The starting design is a 70-residue minibinder of three helices, modelled against a flavoprotein domain-containing protein from a Caldilineaceae bacterium.

Target sequence: MDDANAIFLFVTGAGSCVQVPELIRALLGHEYTVYSVLTPNVAQVTPPAPLMAIPGNHWIHAYRQEPLDRYPFGRLLVAPCTFNTFNKIALGLADNLVTAMIADGLGAGCPVMIAPSMNRGLWAHPQTKTSLARLESWGCHIVPPQVTEQQVTMAPIETIVNRVVARESTTGTKQRT

Starting binder sequence: MYTEEEKENAREYLYEELRERGFPPDGEYPSDEAKAAAEAYIAAFDKYMESETSEDEQALMDAWREVRKQ

The predicted pose of the binder on its target:
């Protein structure tokens, strides 16, 4: 088992969840081992079954499930990341499996990448700015959403994946005092 | 585009999901309303997995919401 090749994909309940199968296929196409974890709110937005259907994806439901007996390790990707989860991560909450695993991963120094997916009002919210600064100060990489006159949407899947691949070359180096 | 394997995987998860809610596709439903909602959800799912259109996706999400109300 190659822990360095593992990506933990944390899926939160945004309308852009319909893009998750494409994201999983792209990560598998880059030969990552993909472990996917859903927040409870995903089911409020879309049925989970089509999201988790891609062969090669490992749907994680609990800490006792393999490979979580050895977790934390690997790289963490939160996509789509709702306003709610974005702020929970920045506050250090661990109130569901997703937030608990991200907190564990951050504490262990796992690389964390976050692709926000929230509407214009929430993206502009003062708390989003505060959380963004906090997450960046911890070394998290925020993949900027697409901003147009009409809407704010999650970054394109290709952009997210390119950023995941690009950070692979820098995973052993941290610039801290 | 979902492959045939992906469609089968998704259907297995969907049936497991319905069973966990007490709506086994091959068993007893708690009400006529729950049965109707579950059958509509399965039908919308099958249609969406074949067509993958935005219209069928919305219908699937609507049918899922009706199941959740039961």
């Amino acid at each position: 088992m190659d822990d360095a090749n593992a990506i933990f994909l944390f899926v939160t309940g945004a309308g852009s969840c319909v893009q998750v199968p494409e994201l999983i296929r792209a990560l598998l196409g880059h030969e990552y081992t993909v472990y996917s974890v859903l927040t409870p709110n995903v089911a409020q937005v879309t049925p989970p079954a089509p999201l988790m259907a891609i062969p090669g994806n490992h749907w994680i439901h609990a800490y006792r499930q393999e490979p979580l007996d050895r977790y934390p390790f690997g790289r963490l990707l939160v996509a789509p990341c709702t306003f709610n989860t974005f702020n929970k991560i920045a506050l250090g909450l661990a109130d569901n499996l997703v937030t608990a695993m991200i907190a564990d991963g951050l504490g262990a120094g796992c690389p964390v990448m976050i692709a926000p997916s929230m509407n214009r009002g929430l993206w502009a919210h003062p708390q989003t700015k505060t959380s963004l600064a906090r997450l960046e100060s911890w070394g998290c990489h925020i993949v900027p959403p697409q901003v147009t006159e009409q809407q704010v949407t999650m970054a394109p899947i290709e952009t997210i994946v390119n950023r995941v691949v690009a950070r692979e070359s820098t995973t052993g180096t941290k610039q801290r005092t | 585009m979902y492959t045939e394997e992906e469609k089968e995987n998704a259907r297995e998860y969907l049936y497991e999901e319905l069973r966990e809610r007490g709506f086994p596709p091959d068993g007893e439903y708690p009400s006529d309303e729950a049965k109707a909602a579950a059958e509509a959800y399965i039908a919308a799912f099958d249609k969406y997995m074949e067509s993958e259109t935005s219209e069928d996706e919305q219908a699937l999400m609507d049918a899922w919401r009706e199941v959740r109300k039961q």

The binder sits across a proline-rich stretch of the target, from A43 to P55. On helix 1, E6 forms a salt bridge with target R25, N9 hydrogen-bonds to the backbone of target A53, and Y13 rests against target A49, M52 and W59. Binder Y2, near the N-terminus, joins F45 and M49 of helix 2 around target P50, while binder Y41, L60 and W64 surround target P47. From helix 3, W64 also hydrogen-bonds to the backbone of target A43, and R68 to target Q44.

All structures and binding changes here are computed, and none was measured in the lab. Each trial makes substitutions in the baseline, the best binder so far.

Trial 1 combines A10->Y, E57->R and R68->V, and their predicted effect is to weaken binding greatly. The variant cannot be placed reliably on the target. A10 only grazed target A49, P50 and A53, and E57 grazed target V18. Tyrosine may crowd the first site, arginine reverses the charge at the second, and valine cannot keep the hydrogen bond from R68 to target Q44. Any of these could be responsible.

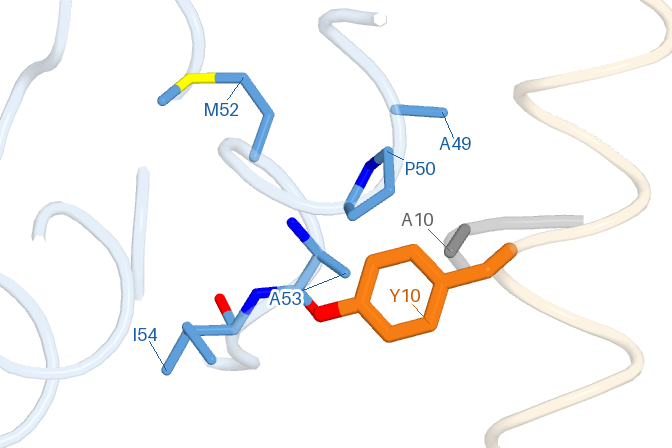
A10->Y, laid onto the baseline pose near target A49, P50 and A53, with the old side chain gray, the new one orange and target residues blue. Here and below, any dashes link polar atoms that lie close in one sampled model; the description keeps to bonds found in a majority of the models.

In trial 2, E6->S is expected to weaken binding. The glutamate paired with target R25 and lay along A53, I54 and P55; with serine, the pose becomes uncertain. Serine is short and uncharged, so the likely cost is the salt bridge together with the surface the longer side chain covered.

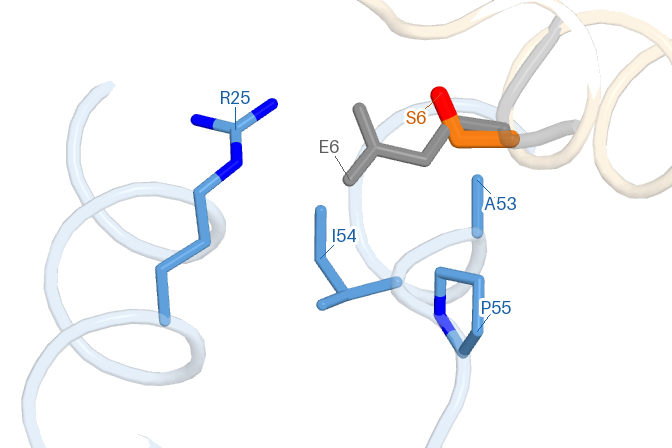
E6->S, laid onto the baseline pose beside target R25, A53, I54 and P55.

With A10->V in trial 3, predicted binding comes out weaker than the baseline's, and no dependable pose emerges. The alanine's light contact with target A49, P50 and A53 need not mean there is room to spare. Valine branches close to the backbone and suits a helix less well, so it may disturb how helix 1 lies there.

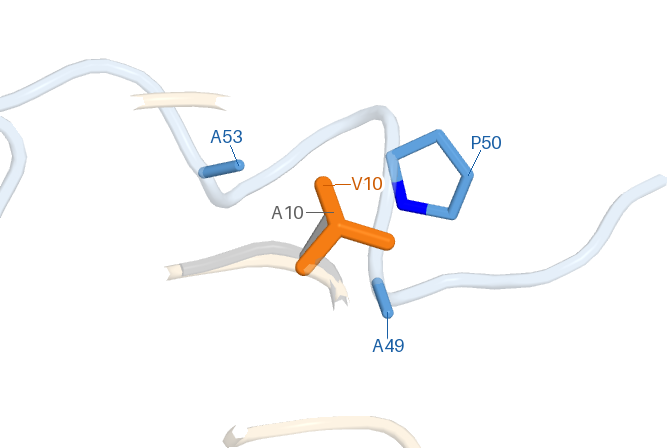
A10->V beside target A49, P50 and A53.

What N9->K and M61->K do in trial 4 is strengthen predicted binding greatly. K9 stays against target A53, though without the asparagine's backbone hydrogen bond. On helix 3, M61 only brushed target V45, T46 and P47, whereas K61 settles against T46. Binder Y13 also gains contact with target A53, and R68 lies closer against Q44. Lysine may suit these sites by offering a hydrocarbon stem to the target while its charge stays in water. The credit cannot be divided, and both enter the baseline.

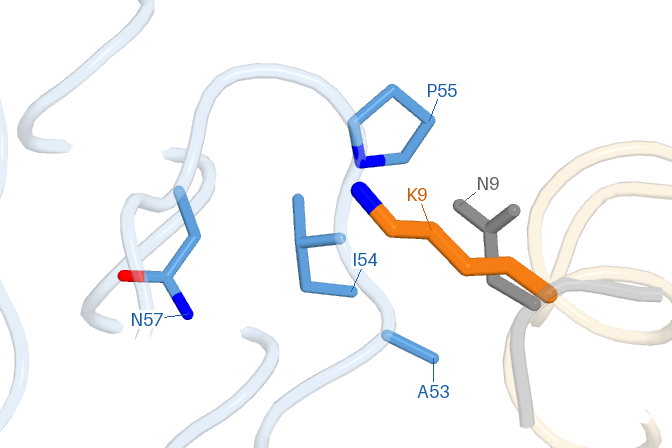
N9->K near target A53, I54, P55 and N57.

Trial 5 makes R68->H, which is expected to weaken binding greatly. The arginine both touched and hydrogen-bonded to target Q44, while the shorter histidine holds no lasting contact. Binder W64 now leans on target A43 and Q44 but loses its hydrogen bond to the A43 backbone. Arginine's reach seems to secure this end of helix 3.

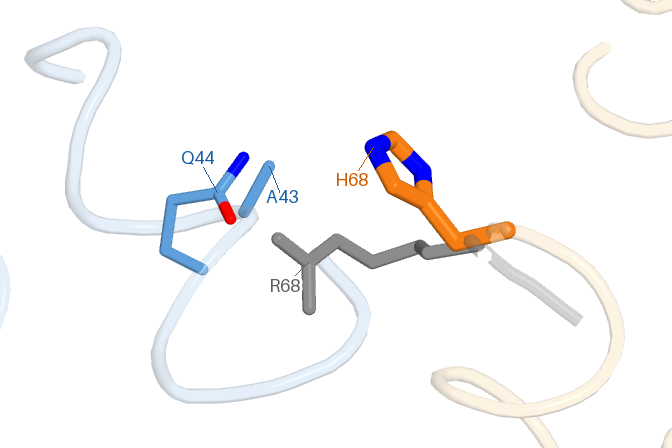
R68->H near target A43 and Q44.

With E6->M and E57->V in trial 6, computed binding comes out far weaker than the baseline's, and the binder's placement is unresolved. Methionine has the length of E6 but no charge to offer target R25. Valine shortens a side chain that, in this baseline, rests on target V18. Either loss could matter.

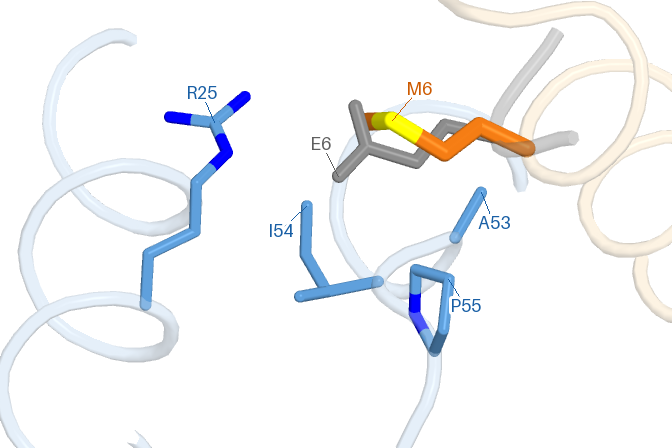
E6->M beside target R25, A53, I54 and P55.

Trial 7 brings together Y2->S, K9->Q and A10->S, and the predicted effect is much weaker binding, with no trustworthy pose. Y2 had been touching target P21 and P50 and hydrogen-bonding to the P50 backbone, which serine is probably too small to reproduce. The other two substitutions alter the face presented to target A53, so the tyrosine cannot be singled out.

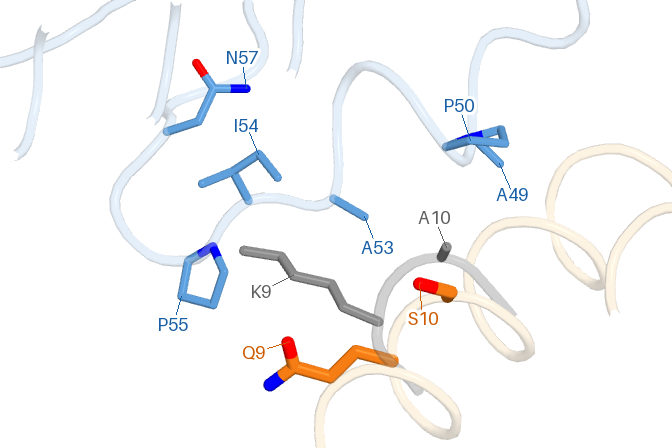
K9->Q and A10->S, laid onto the baseline pose near target A49, P50, A53 and P55.

In trial 8, E5->L, E6->Y and L14->A are expected to weaken binding greatly. L5 keeps the contact with target P55, and A14 skims target A49 much as the leucine did. Y6 spreads over target P50, A53, I54 and P55 and hydrogen-bonds to the P50 backbone, while binder E17 picks up target P48. But the salt bridge to R25 is gone, and binder Y2 loses its hold on P21 and P50. The new ring may simply displace the old one while giving up the charge pair.

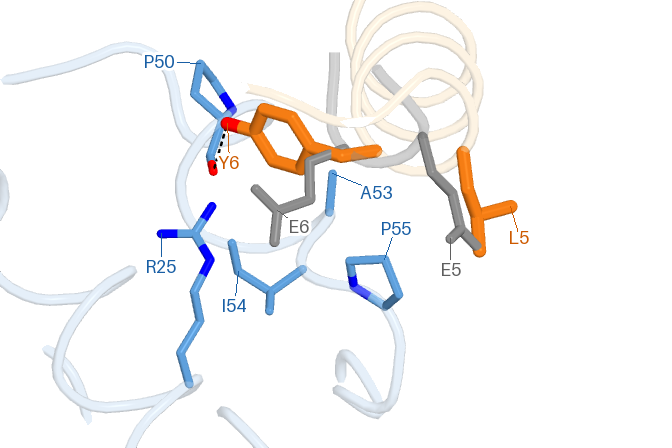
E6->Y and E5->L near target R25, P50, A53, I54 and P55.

With K9->M and A10->M in trial 9, predicted binding comes out far below the baseline's. M9 extends from target A53 to I54 and P55, and M10 presses on P50 and A53 where alanine hardly reached. Yet binder Y2 again loses target P21 and P50, backbone hydrogen bond included. Added bulk on helix 1 may gain local contact at the expense of how the N-terminus sits.

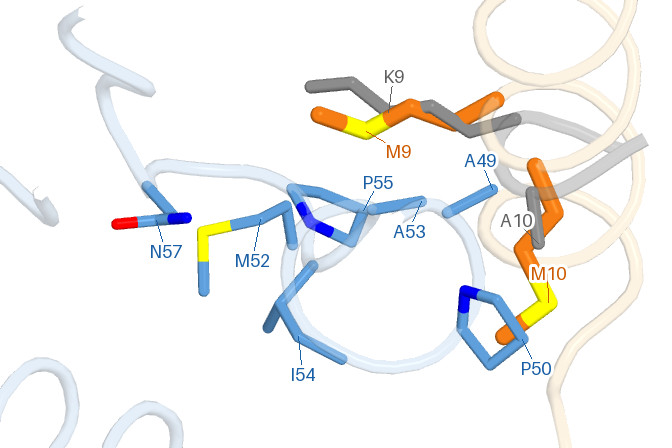
K9->M and A10->M near target P50, A53, I54 and P55.

What E6->M and K9->D do in trial 10 is weaken predicted binding greatly, leaving the pose in doubt. The salt bridge to target R25 is again impossible, and a short carboxylate replaces the lysine stem that lay on target A53. Aspartate looks a poor match for that nonpolar patch, though it is not tested alone.

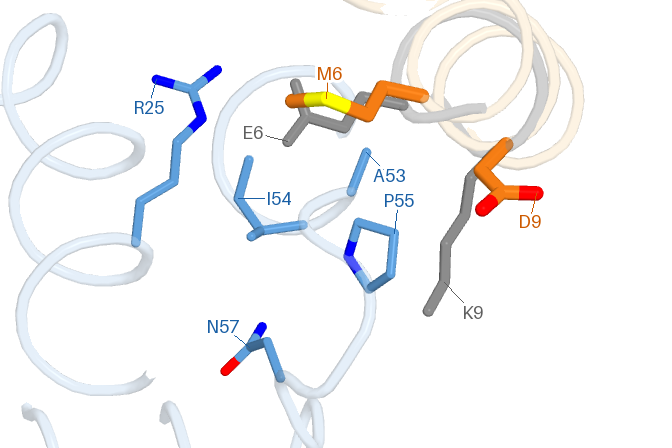
E6->M and K9->D, laid onto the baseline pose near target R25, A53 and P55.

Trial 11 makes Y13->M, Y41->R and K61->V, which are expected to weaken binding greatly. The complex has no well-defined arrangement. Y13 covered target A49, M52, A53 and W59, Y41 met target P47, and K61 met T46. Aromatic rings fit well against proline and other nonpolar groups, so removing both tyrosines is a plausible cause, but all three helices change at once.

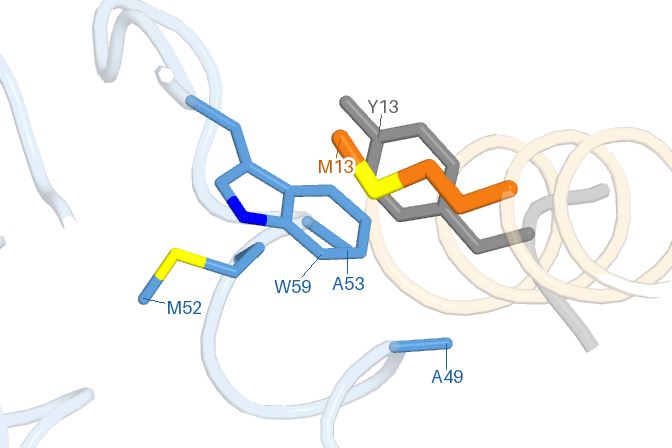
Y13->M near target A49, M52, A53 and W59.

With E6->S and F45->Y in trial 12, computed binding comes out far weaker than the baseline's, again without a reliable pose. Serine cannot form the salt bridge to target R25, and tyrosine adds a hydroxyl to a ring that sat against target P50. That polar group may be unwelcome, but E6->S was already unfavorable alone in an earlier baseline, so its share is unclear.

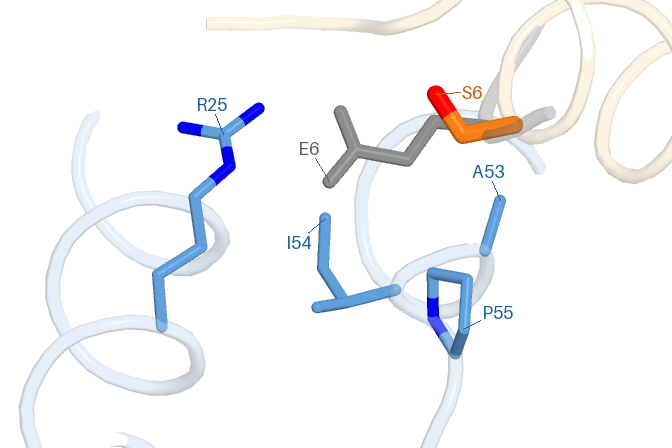
E6->S, laid onto the baseline pose near target R25, I54 and P55.

In trial 13, what E57->A does to predicted binding is weaken it greatly. The glutamate, on helix 3, rested against target V18, and alanine makes no persistent contact. Since V18 is nonpolar, the glutamate's length probably mattered more there than its charge.

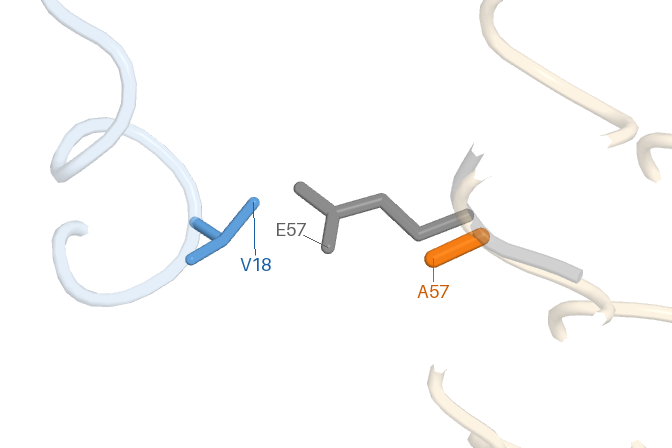
E57->A near target V18.

Trial 14 combines E28->N, S54->E and E57->Y, and is expected to improve binding. Positions 28 and 54 stay clear of the target before and after. Y57 keeps target V18, adds P47 and hydrogen-bonds to T46, making it the likeliest contributor, although it is not isolated. The other end adjusts too: binder Y2 trades target P50 for A53, E6 gains A53, K9 gains P55, and Y13 leaves A53. All three substitutions are carried forward.

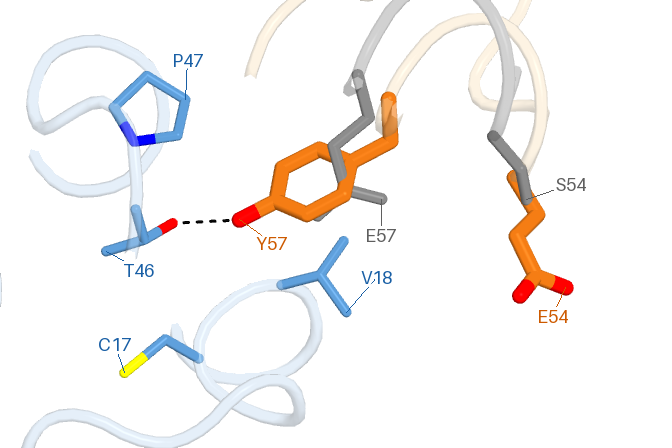
E57->Y and S54->E, with target C17, V18, T46 and P47.

With L60->S in trial 15, predicted binding comes out far weaker than the baseline's. Leucine lay against the ring of target P47, which serine scarcely reaches. Helix 1 also shifts: binder Y2 and E6 lose target A53 and K9 loses P55, while Y2 regains its hydrogen bond to P50 and Y13 meets A53 and W59. A small polar residue presumably leaves P47 poorly enclosed and lets the binder rock.

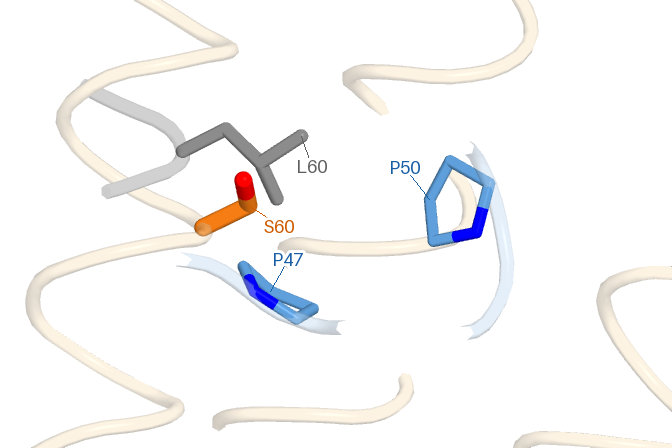
L60->S near target P47 and P50.

What F23->L does in trial 16 is strengthen predicted binding. This residue lies in the loop after helix 1, and neither side chain makes sustained contact with the target. The contacts do not explain the gain, though an effect on the binder's own fold is possible. L23 joins the baseline.

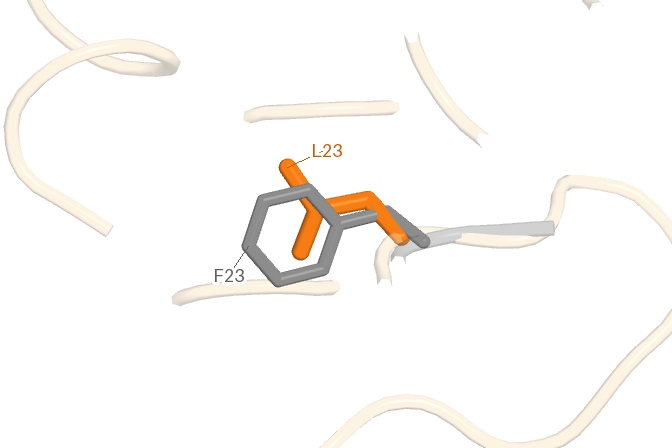
F23->L, with no target residue close enough to be drawn.

In trial 17, K9->Y is expected to weaken binding greatly. Tyrosine keeps the lysine's contacts with target A53 and P55 and adds I54. Nearby, binder Y2 hydrogen-bonds to the target P50 backbone, E5 meets P55 and Y13 meets W59. Farther away, however, binder E17 loses target P48, and Y57 and K61 both lose P47. The rigid ring may tilt the binder, improving the fit at one end while loosening helix 3.

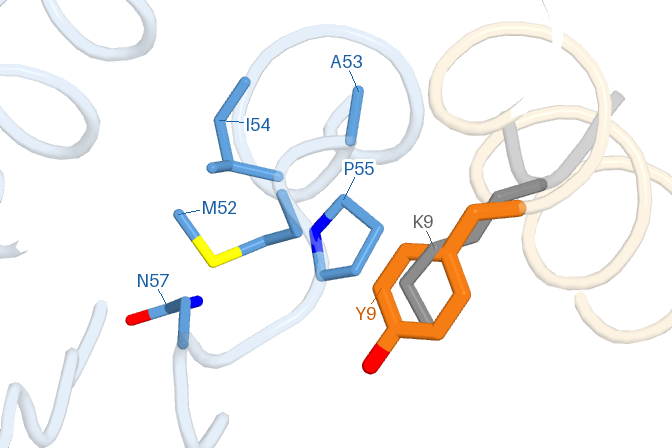
K9->Y near target M52, A53, I54, P55 and N57.

The best design overall is the one from trial 16, carrying N9->K, F23->L, E28->N, S54->E, E57->Y and M61->K. Its interface is modelled with confidence, and its predicted binding is far stronger than the starting design's.

Final binder sequence: MYTEEEKEKAREYLYEELRERGLPPDGNYPSDEAKAAAEAYIAAFDKYMESETEEDYQALKDAWREVRKQ

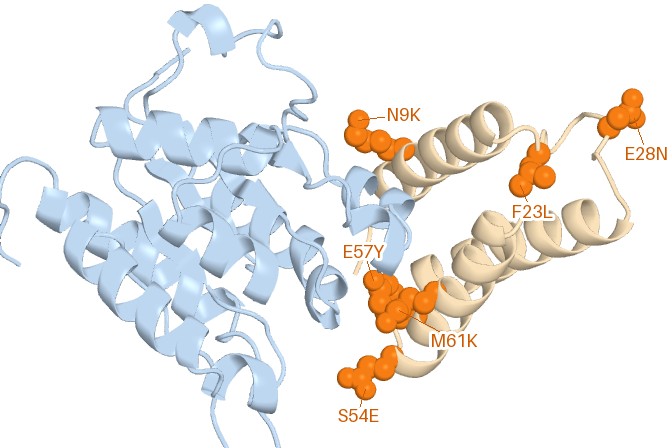
The final complex, with the target pale blue, the binder pale orange and side chains that differ from the start as orange spheres.

The predictions favor a binder that covers the target's prolines with aromatic and aliphatic side chains and has a polar anchor at each end. One anchor is E6, paired with target R25; every variant without it fares worse. The other is R68 on target Q44, supported by W64 hydrogen-bonding to the backbone of target A43 and T46.

Between them, target P47 wants nonpolar cover from binder L60 and W64, with lysine at 61 alongside. Position 57 seems to need enough length to reach target V18, and tyrosine there also engages T46 and P47. Binder F45, Y48 and M49 surround target P50, Y13 covers P48, A49 and M52, and Y2 meets P21 and A53, though none of these is tested alone. Facing target A53, the preferred residues are a flexible lysine at 9 and a small alanine at 10.

The predictions argue against removing the charge at 6, shortening 57, 60 or 68, and putting bulkier hydrophobic residues at 9 or 10. Extra contact in one spot is no guide by itself, because on this target it repeatedly comes with contact lost somewhere else.